# Fitting a nanobody to a charged helix and loop surface

A protein surface that mixes charged and nonpolar groups sets a binder two tasks: to cover the greasy patches, and to supply partners for the polar groups it takes away from water. The site studied here, on bacterial D-alanine--poly(phosphoribitol) ligase subunit 2, is such a surface, with acidic, basic and hydrophobic residues spread over helices and loops. All structures and effects described here come from structure prediction, and no binding has been measured.

Target sequence: MTQLDRTYSQISEFVSRAFPLAKQREIGPDDSLFDNGIIDSMGTLEVIQFLEDEFGIEVSDEEMVDDHFESINRIARLVNSKLPDGLRDGQ

Starting nanobody: QVQLQESGGGLVQAGGSLRLSCAASGSNLSRYLITWYRQAPGKQREWVATMFGSGSTYYASSVEGRFTLSRDNAKNTVYLQMNSLKPEDTAVYYCNLLRRGVGYWGQGTQVTVSS

Residues are numbered sequentially along each chain, without an antibody numbering scheme. In the starting model, the binder's CDR2 lies against the target's helical residues Gln10, Glu54 and Phe55, while CDR3 meets target Glu52, Gly56 and Pro84. Binder framework residue Trp47 rests on target Arg6, Gly86 and Leu87. Each trial alters the current lead, the best design so far, and is compared with it.

## Trial 1: Gly53Pro

Gly53Pro, in CDR2, is predicted to weaken binding. Binder Gly53 uses its backbone to hydrogen bond with target Glu54. Proline has no amide hydrogen and restricts backbone shape, which may disturb this arrangement in the starting design. The variant has no reliable docked structure, however, so the cause is uncertain. The starting design remains the current lead.

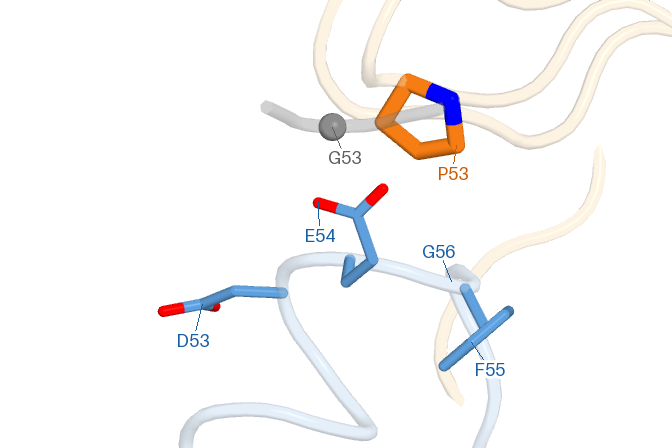
Gly53Pro near target Asp53, Glu54, Phe55 and Gly56, with the old side chain in gray, the new one in orange and target residues in blue. Throughout, dashed lines are the polar contacts of just the one model drawn; the text goes by what most predictions agree on, which may be fewer bonds.

## Trial 2: Gly103Ser

With Gly103Ser, in CDR3, computed binding is essentially unchanged. Neither residue makes a lasting contact with the target, so the added hydroxyl has no partner there. Binder Tyr37 comes to rest on target Gly86 without evident benefit, and the change is not kept.

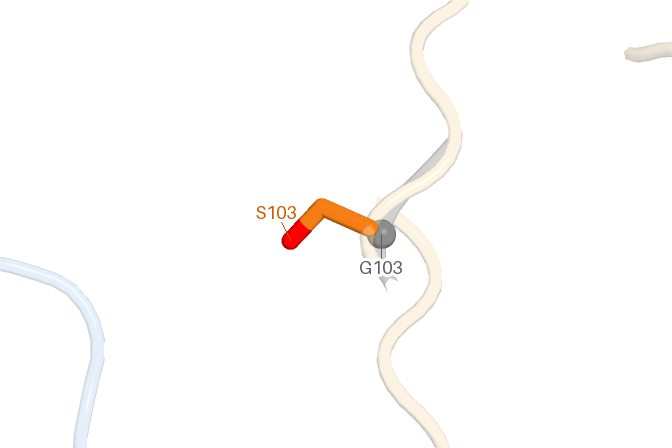
Gly103Ser, with no target residue close enough to be drawn.

## Trial 3: Gly53Pro and Ser56Ala

Combining Gly53Pro with Ser56Ala, both in CDR2, is expected to hurt. Binder Ser56 has no stable target contact to lose, and the variant cannot be placed with confidence. The result resembles that of the proline alone, so alanine apparently does not rescue it. Both changes are dropped.

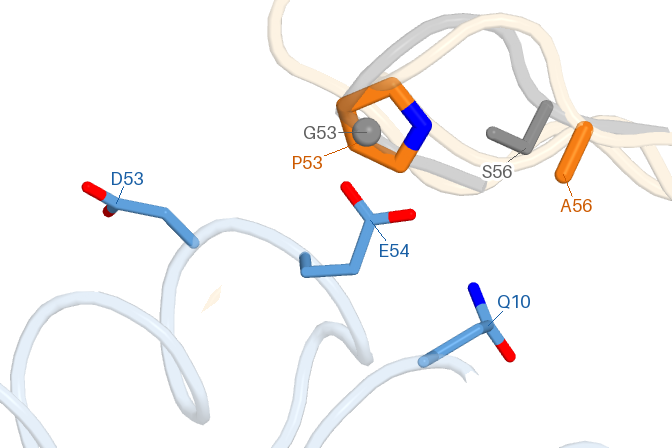
Gly53Pro and Ser56Ala near target Gln10, Asp53 and Glu54.

## Trial 4: Gly53Pro and Tyr58Glu

Computed binding falls sharply when Gly53Pro is paired with Tyr58Glu, also in CDR2. Binder Tyr58 lays its ring against target Arg6 and Gln10, and glutamate replaces that ring with a smaller, charged group. No dependable pose emerges. Because the proline is already unfavorable in this background, the pair says little about glutamate alone. Neither change is kept.

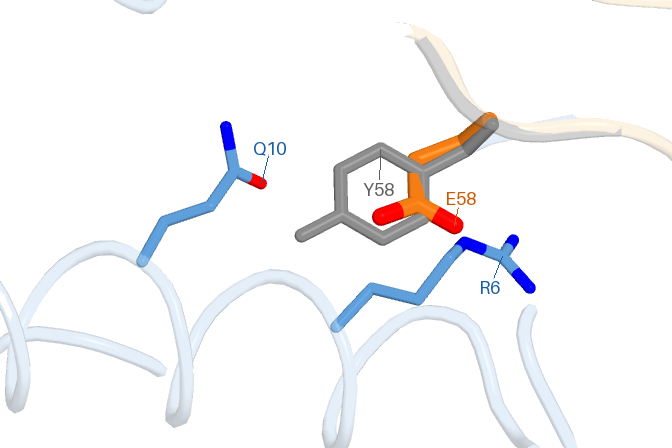
Tyr58Glu near target Arg6 and Gln10, with the variant laid onto the earlier design's pose.

## Trial 5: Arg99Lys

The CDR3 change Arg99Lys is predicted to weaken binding. Binder Arg99 only grazes target Asp53 and Gly56, and lysine preserves its positive charge, yet the variant's placement becomes uncertain. These faint contacts do not explain the loss. Arginine stays.

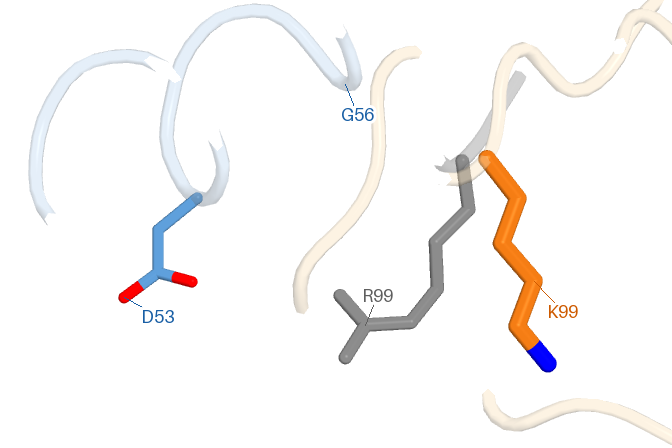
Arg99Lys near target Asp53 and Gly56.

## Trial 6: Leu33Met and Phe52Met

Leu33Met in CDR1 and Phe52Met in CDR2 are together expected to hurt badly. Binder Leu33 and Phe52 both lean on target Phe55, and Phe52 also covers target Gln10 and Glu54. Methionine is hydrophobic but flexible, and lacks the flat face of an aromatic ring. Poorer packing is a plausible cause, though no trustworthy structure is available to show it. The pair is discarded.

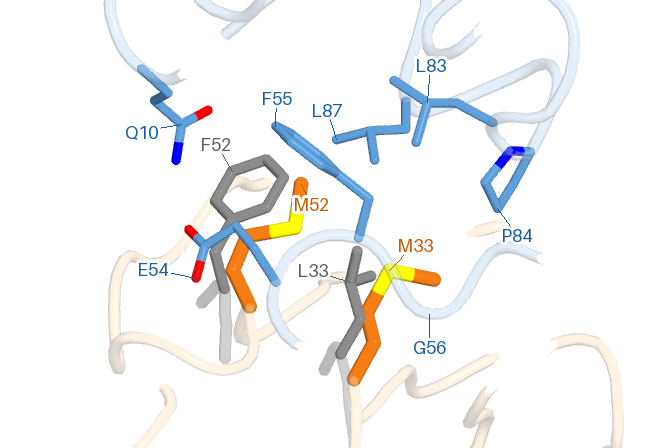
Leu33Met and Phe52Met near target Gln10, Glu54, Phe55 and Leu83.

## Trial 7: Leu33Met and Leu98Arg

Leu33Met with the CDR3 change Leu98Arg leaves computed binding about where it was. Binder Met33 keeps the contact with target Phe55 and reaches Leu83 as well. Binder Arg98 still lies against target Pro84 but loses the leucine's contact with Gly56.

Since methionine is tolerated at position 33 here, Phe52Met becomes the likelier culprit in trial 6, although it is not tested alone. The current lead stands.

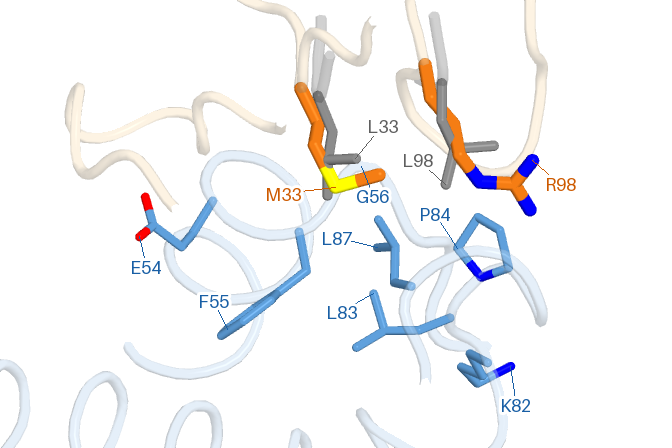
Leu33Met and Leu98Arg near target Phe55, Gly56, Leu83 and Pro84.

## Trial 8: Arg100Gln

Arg100Gln, in CDR3, is predicted to make little difference. Neutral glutamine gives up the salt bridge with target Glu52 but retains the main-chain hydrogen bond to target Gly56, while binder Tyr37 picks up target Gly86. The salt bridge therefore seems dispensable, as ion pairs competing with water often are. With nothing gained, arginine is retained.

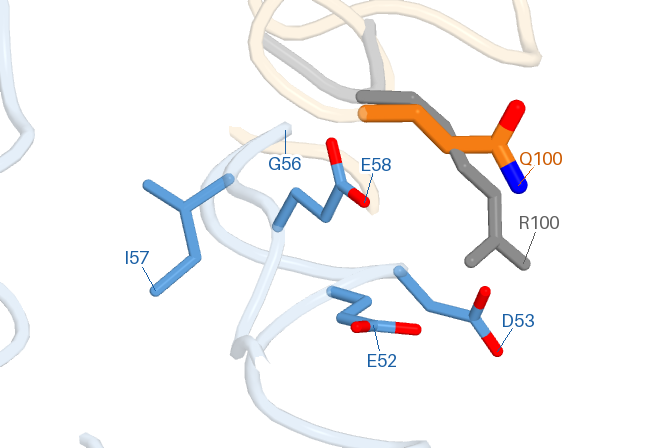
Arg100Gln near target Glu52, Gly56 and Glu58.

## Trial 9: Ser54Val

Computed binding goes down with Ser54Val, in CDR2. Binder Ser54 hydrogen bonds to target Glu54 through both its backbone and its hydroxyl. Valine removes the hydroxyl and would set a branched, nonpolar group beside a carboxylate. That mismatch is a reasonable explanation, though the variant's pose is too uncertain to confirm it. Serine stays.

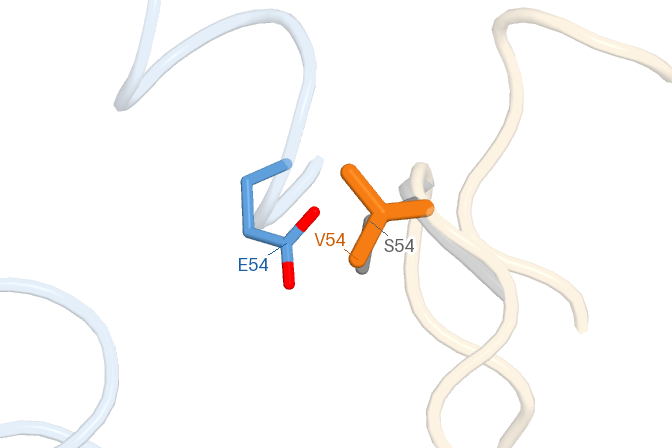
Ser54Val beside target Glu54.

## Trial 10: Gly53Glu and Arg100Gly

Gly53Glu in CDR2 and Arg100Gly in CDR3 together are predicted to weaken binding greatly. The first would bring negative charge close to target Asp53 and Glu54. The second removes the salt bridge to target Glu52 and may loosen the backbone that pairs with target Gly56. No credible complex results, and the two effects cannot be separated. Both changes are rejected.

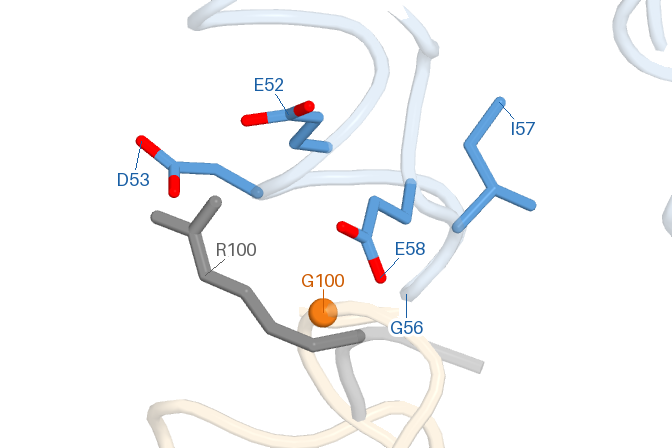
Arg100Gly near target Glu52, Gly56 and Glu58.

## Trial 11: Ser56Ala and Leu98Tyr

Ser56Ala in CDR2 and Leu98Tyr in CDR3 together are predicted to strengthen binding. Where binder Leu98 touches target Gly56 and Pro84, tyrosine packs against Leu83 and Pro84 and hydrogen bonds to the backbone of Lys82. A ring tipped with a hydroxyl plausibly suits this mix of nonpolar side chains and accessible backbone. Binder Ala56 just brushes target Glu54.

Elsewhere, binder Tyr37 meets target Gly86, binder Arg100 leans on target Glu58, and binder Gly101 loses its main-chain bond to target Gly56. The gain cannot be assigned to either change alone. Both are carried forward in the new current lead.

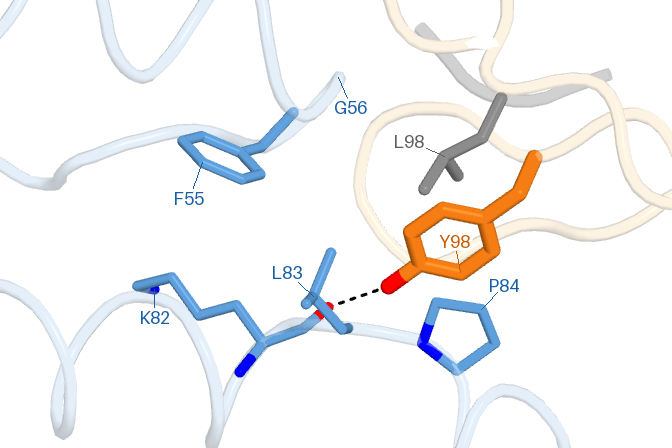
Leu98Tyr near target Lys82, Leu83 and Pro84.

## Trial 12: Gly53Ala and Tyr98Gly

Computed binding drops steeply with Gly53Ala in CDR2 and Tyr98Gly in CDR3. Glycine removes the entire side chain that engages target Lys82, Leu83 and Pro84, while alanine adds a methyl group where the binder's backbone meets target Glu54. Either could contribute, and the variant has no reliable pose to distinguish them. The current lead is unchanged.

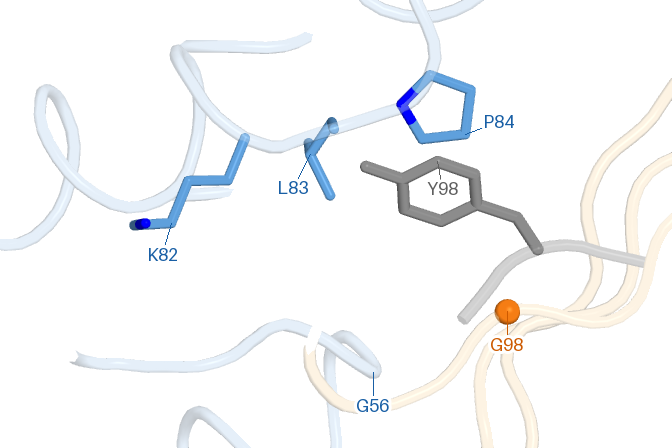
Tyr98Gly near target Gly56, Lys82, Leu83 and Pro84.

## Trial 13: Gly53Pro

Gly53Pro, now made alongside Ala56 and Tyr98, leaves computed binding roughly level. The proline packs against target Glu54 in place of glycine's main-chain hydrogen bond. Binder Thr35 takes over from Thr50 against target Leu87, binder Trp47 reaches target Arg88, and the backbone of binder Ser61 bonds to target Asp89.

These adjustments may offset the lost bond. The contrast with trial 1 shows that a change's effect can depend on the surrounding sequence. Glycine is kept.

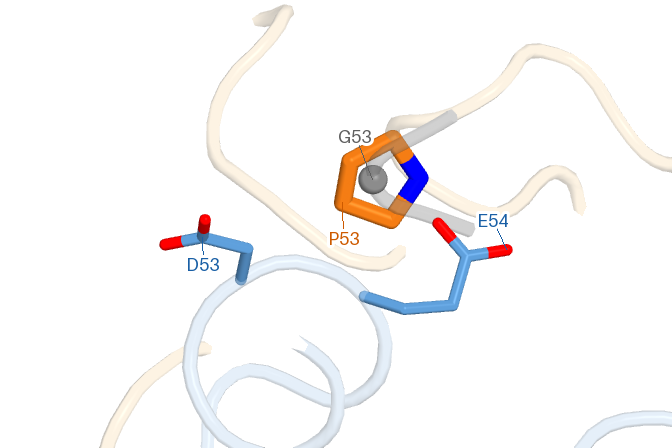
Gly53Pro beside target Asp53 and Glu54.

## Trial 14: Gly53His

Gly53His, at the same CDR2 position, is expected to hurt severely. The binder's glycine sits close enough to pair its backbone with that of target Glu54, and the histidine variant finds no convincing placement. There may be room here for a compact proline ring but not for a projecting imidazole. The change is dropped.

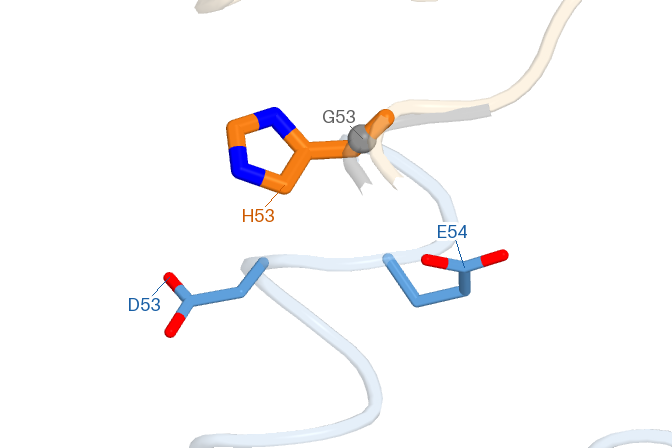
Gly53His beside target Asp53 and Glu54.

## Trial 15: Tyr58Glu

Tyr58Glu, made alone in CDR2, is predicted to strengthen binding greatly. The tyrosine's packing against target Arg6 and Gln10 gives way to salt bridges from binder Glu58 to target Arg6 and Arg88. Binder Trp47 shifts from Arg6 to Arg88, and binder Tyr37 leaves target Gly86.

The carboxylate probably helps by complementing both arginines, linking a helix and a loop of the target. Trial 4 contains the same change, but with Pro53 and without Ala56 or Tyr98, so a poor combination can conceal a useful member. This variant becomes the current lead.

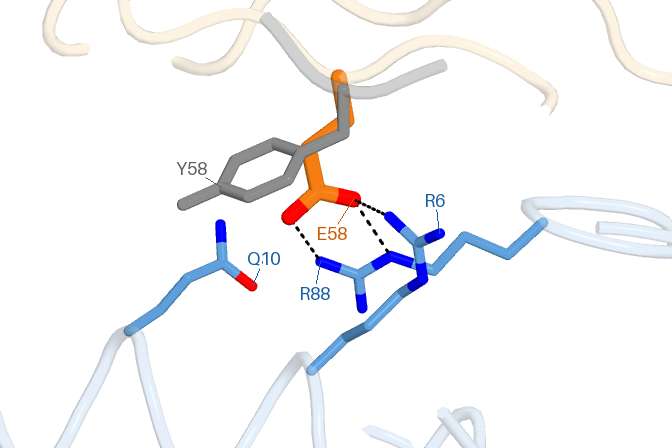
Tyr58Glu near target Arg6, Gln10 and Arg88.

## Trial 16: Tyr98Val

Tyr98Val, in CDR3, has little effect on computed binding. Valine cannot hydrogen bond to the backbone of target Lys82, and it only skims Gly56 and Pro84. Meanwhile binder Leu33 regains target Phe55, binder Trp47 and the backbone of Tyr59 engage target Gln91, and binder Thr50 loses target Leu87. The new contacts may compensate, and the tyrosine appears inessential in this background. Valine offers no advantage, so tyrosine stays.

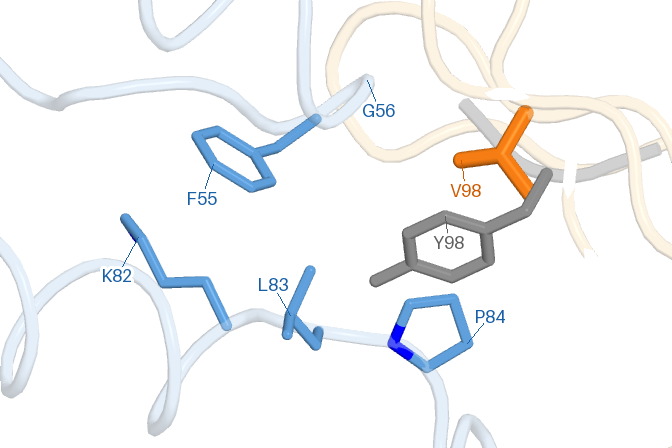
Tyr98Val near target Gly56, Lys82 and Pro84.

## The final design and what the target favors

The best design overall comes from trial 15 and carries Ser56Ala, Tyr58Glu and Leu98Tyr. Its interface is modelled with confidence, and its predicted binding is far stronger than that of the start.

Final nanobody: QVQLQESGGGLVQAGGSLRLSCAASGSNLSRYLITWYRQAPGKQREWVATMFGSGATEYASSVEGRFTLSRDNAKNTVYLQMNSLKPEDTAVYYCNLYRRGVGYWGQGTQVTVSS

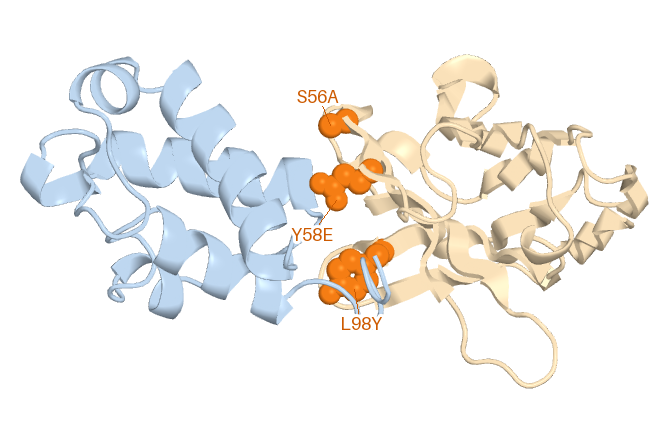
The final complex, with the target in pale blue, the binder in pale orange and side chains that differ from the start as orange spheres.

The predictions most clearly favor an acidic side chain at binder position 58, within reach of target Arg6 and Arg88. They also favor retaining the CDR2 segment around target Glu54: aromatic Phe52 over target Gln10, Glu54 and Phe55, compact Gly53 for a close backbone approach, and Ser54 with its hydrogen-bonding hydroxyl. Binder Trp47 and Thr50 cover target Leu87, although neither is varied.

CDR3 allows some latitude. Position 98 faces target Pro84 and accepts several side chains, with tyrosine part of a favorable pair alongside Ala56. At position 100, glutamine preserves the backbone bond to target Gly56 as arginine does, and the charge seems optional.

The predictions argue against a bulky residue at binder position 53, a nonpolar one at 54 and lysine at 99. Proline at 53 is neutral at best. Methionine at 52, glutamate or alanine at 53, and glycine at 98 or 100 also call for caution, though each appears only in an unfavorable pair.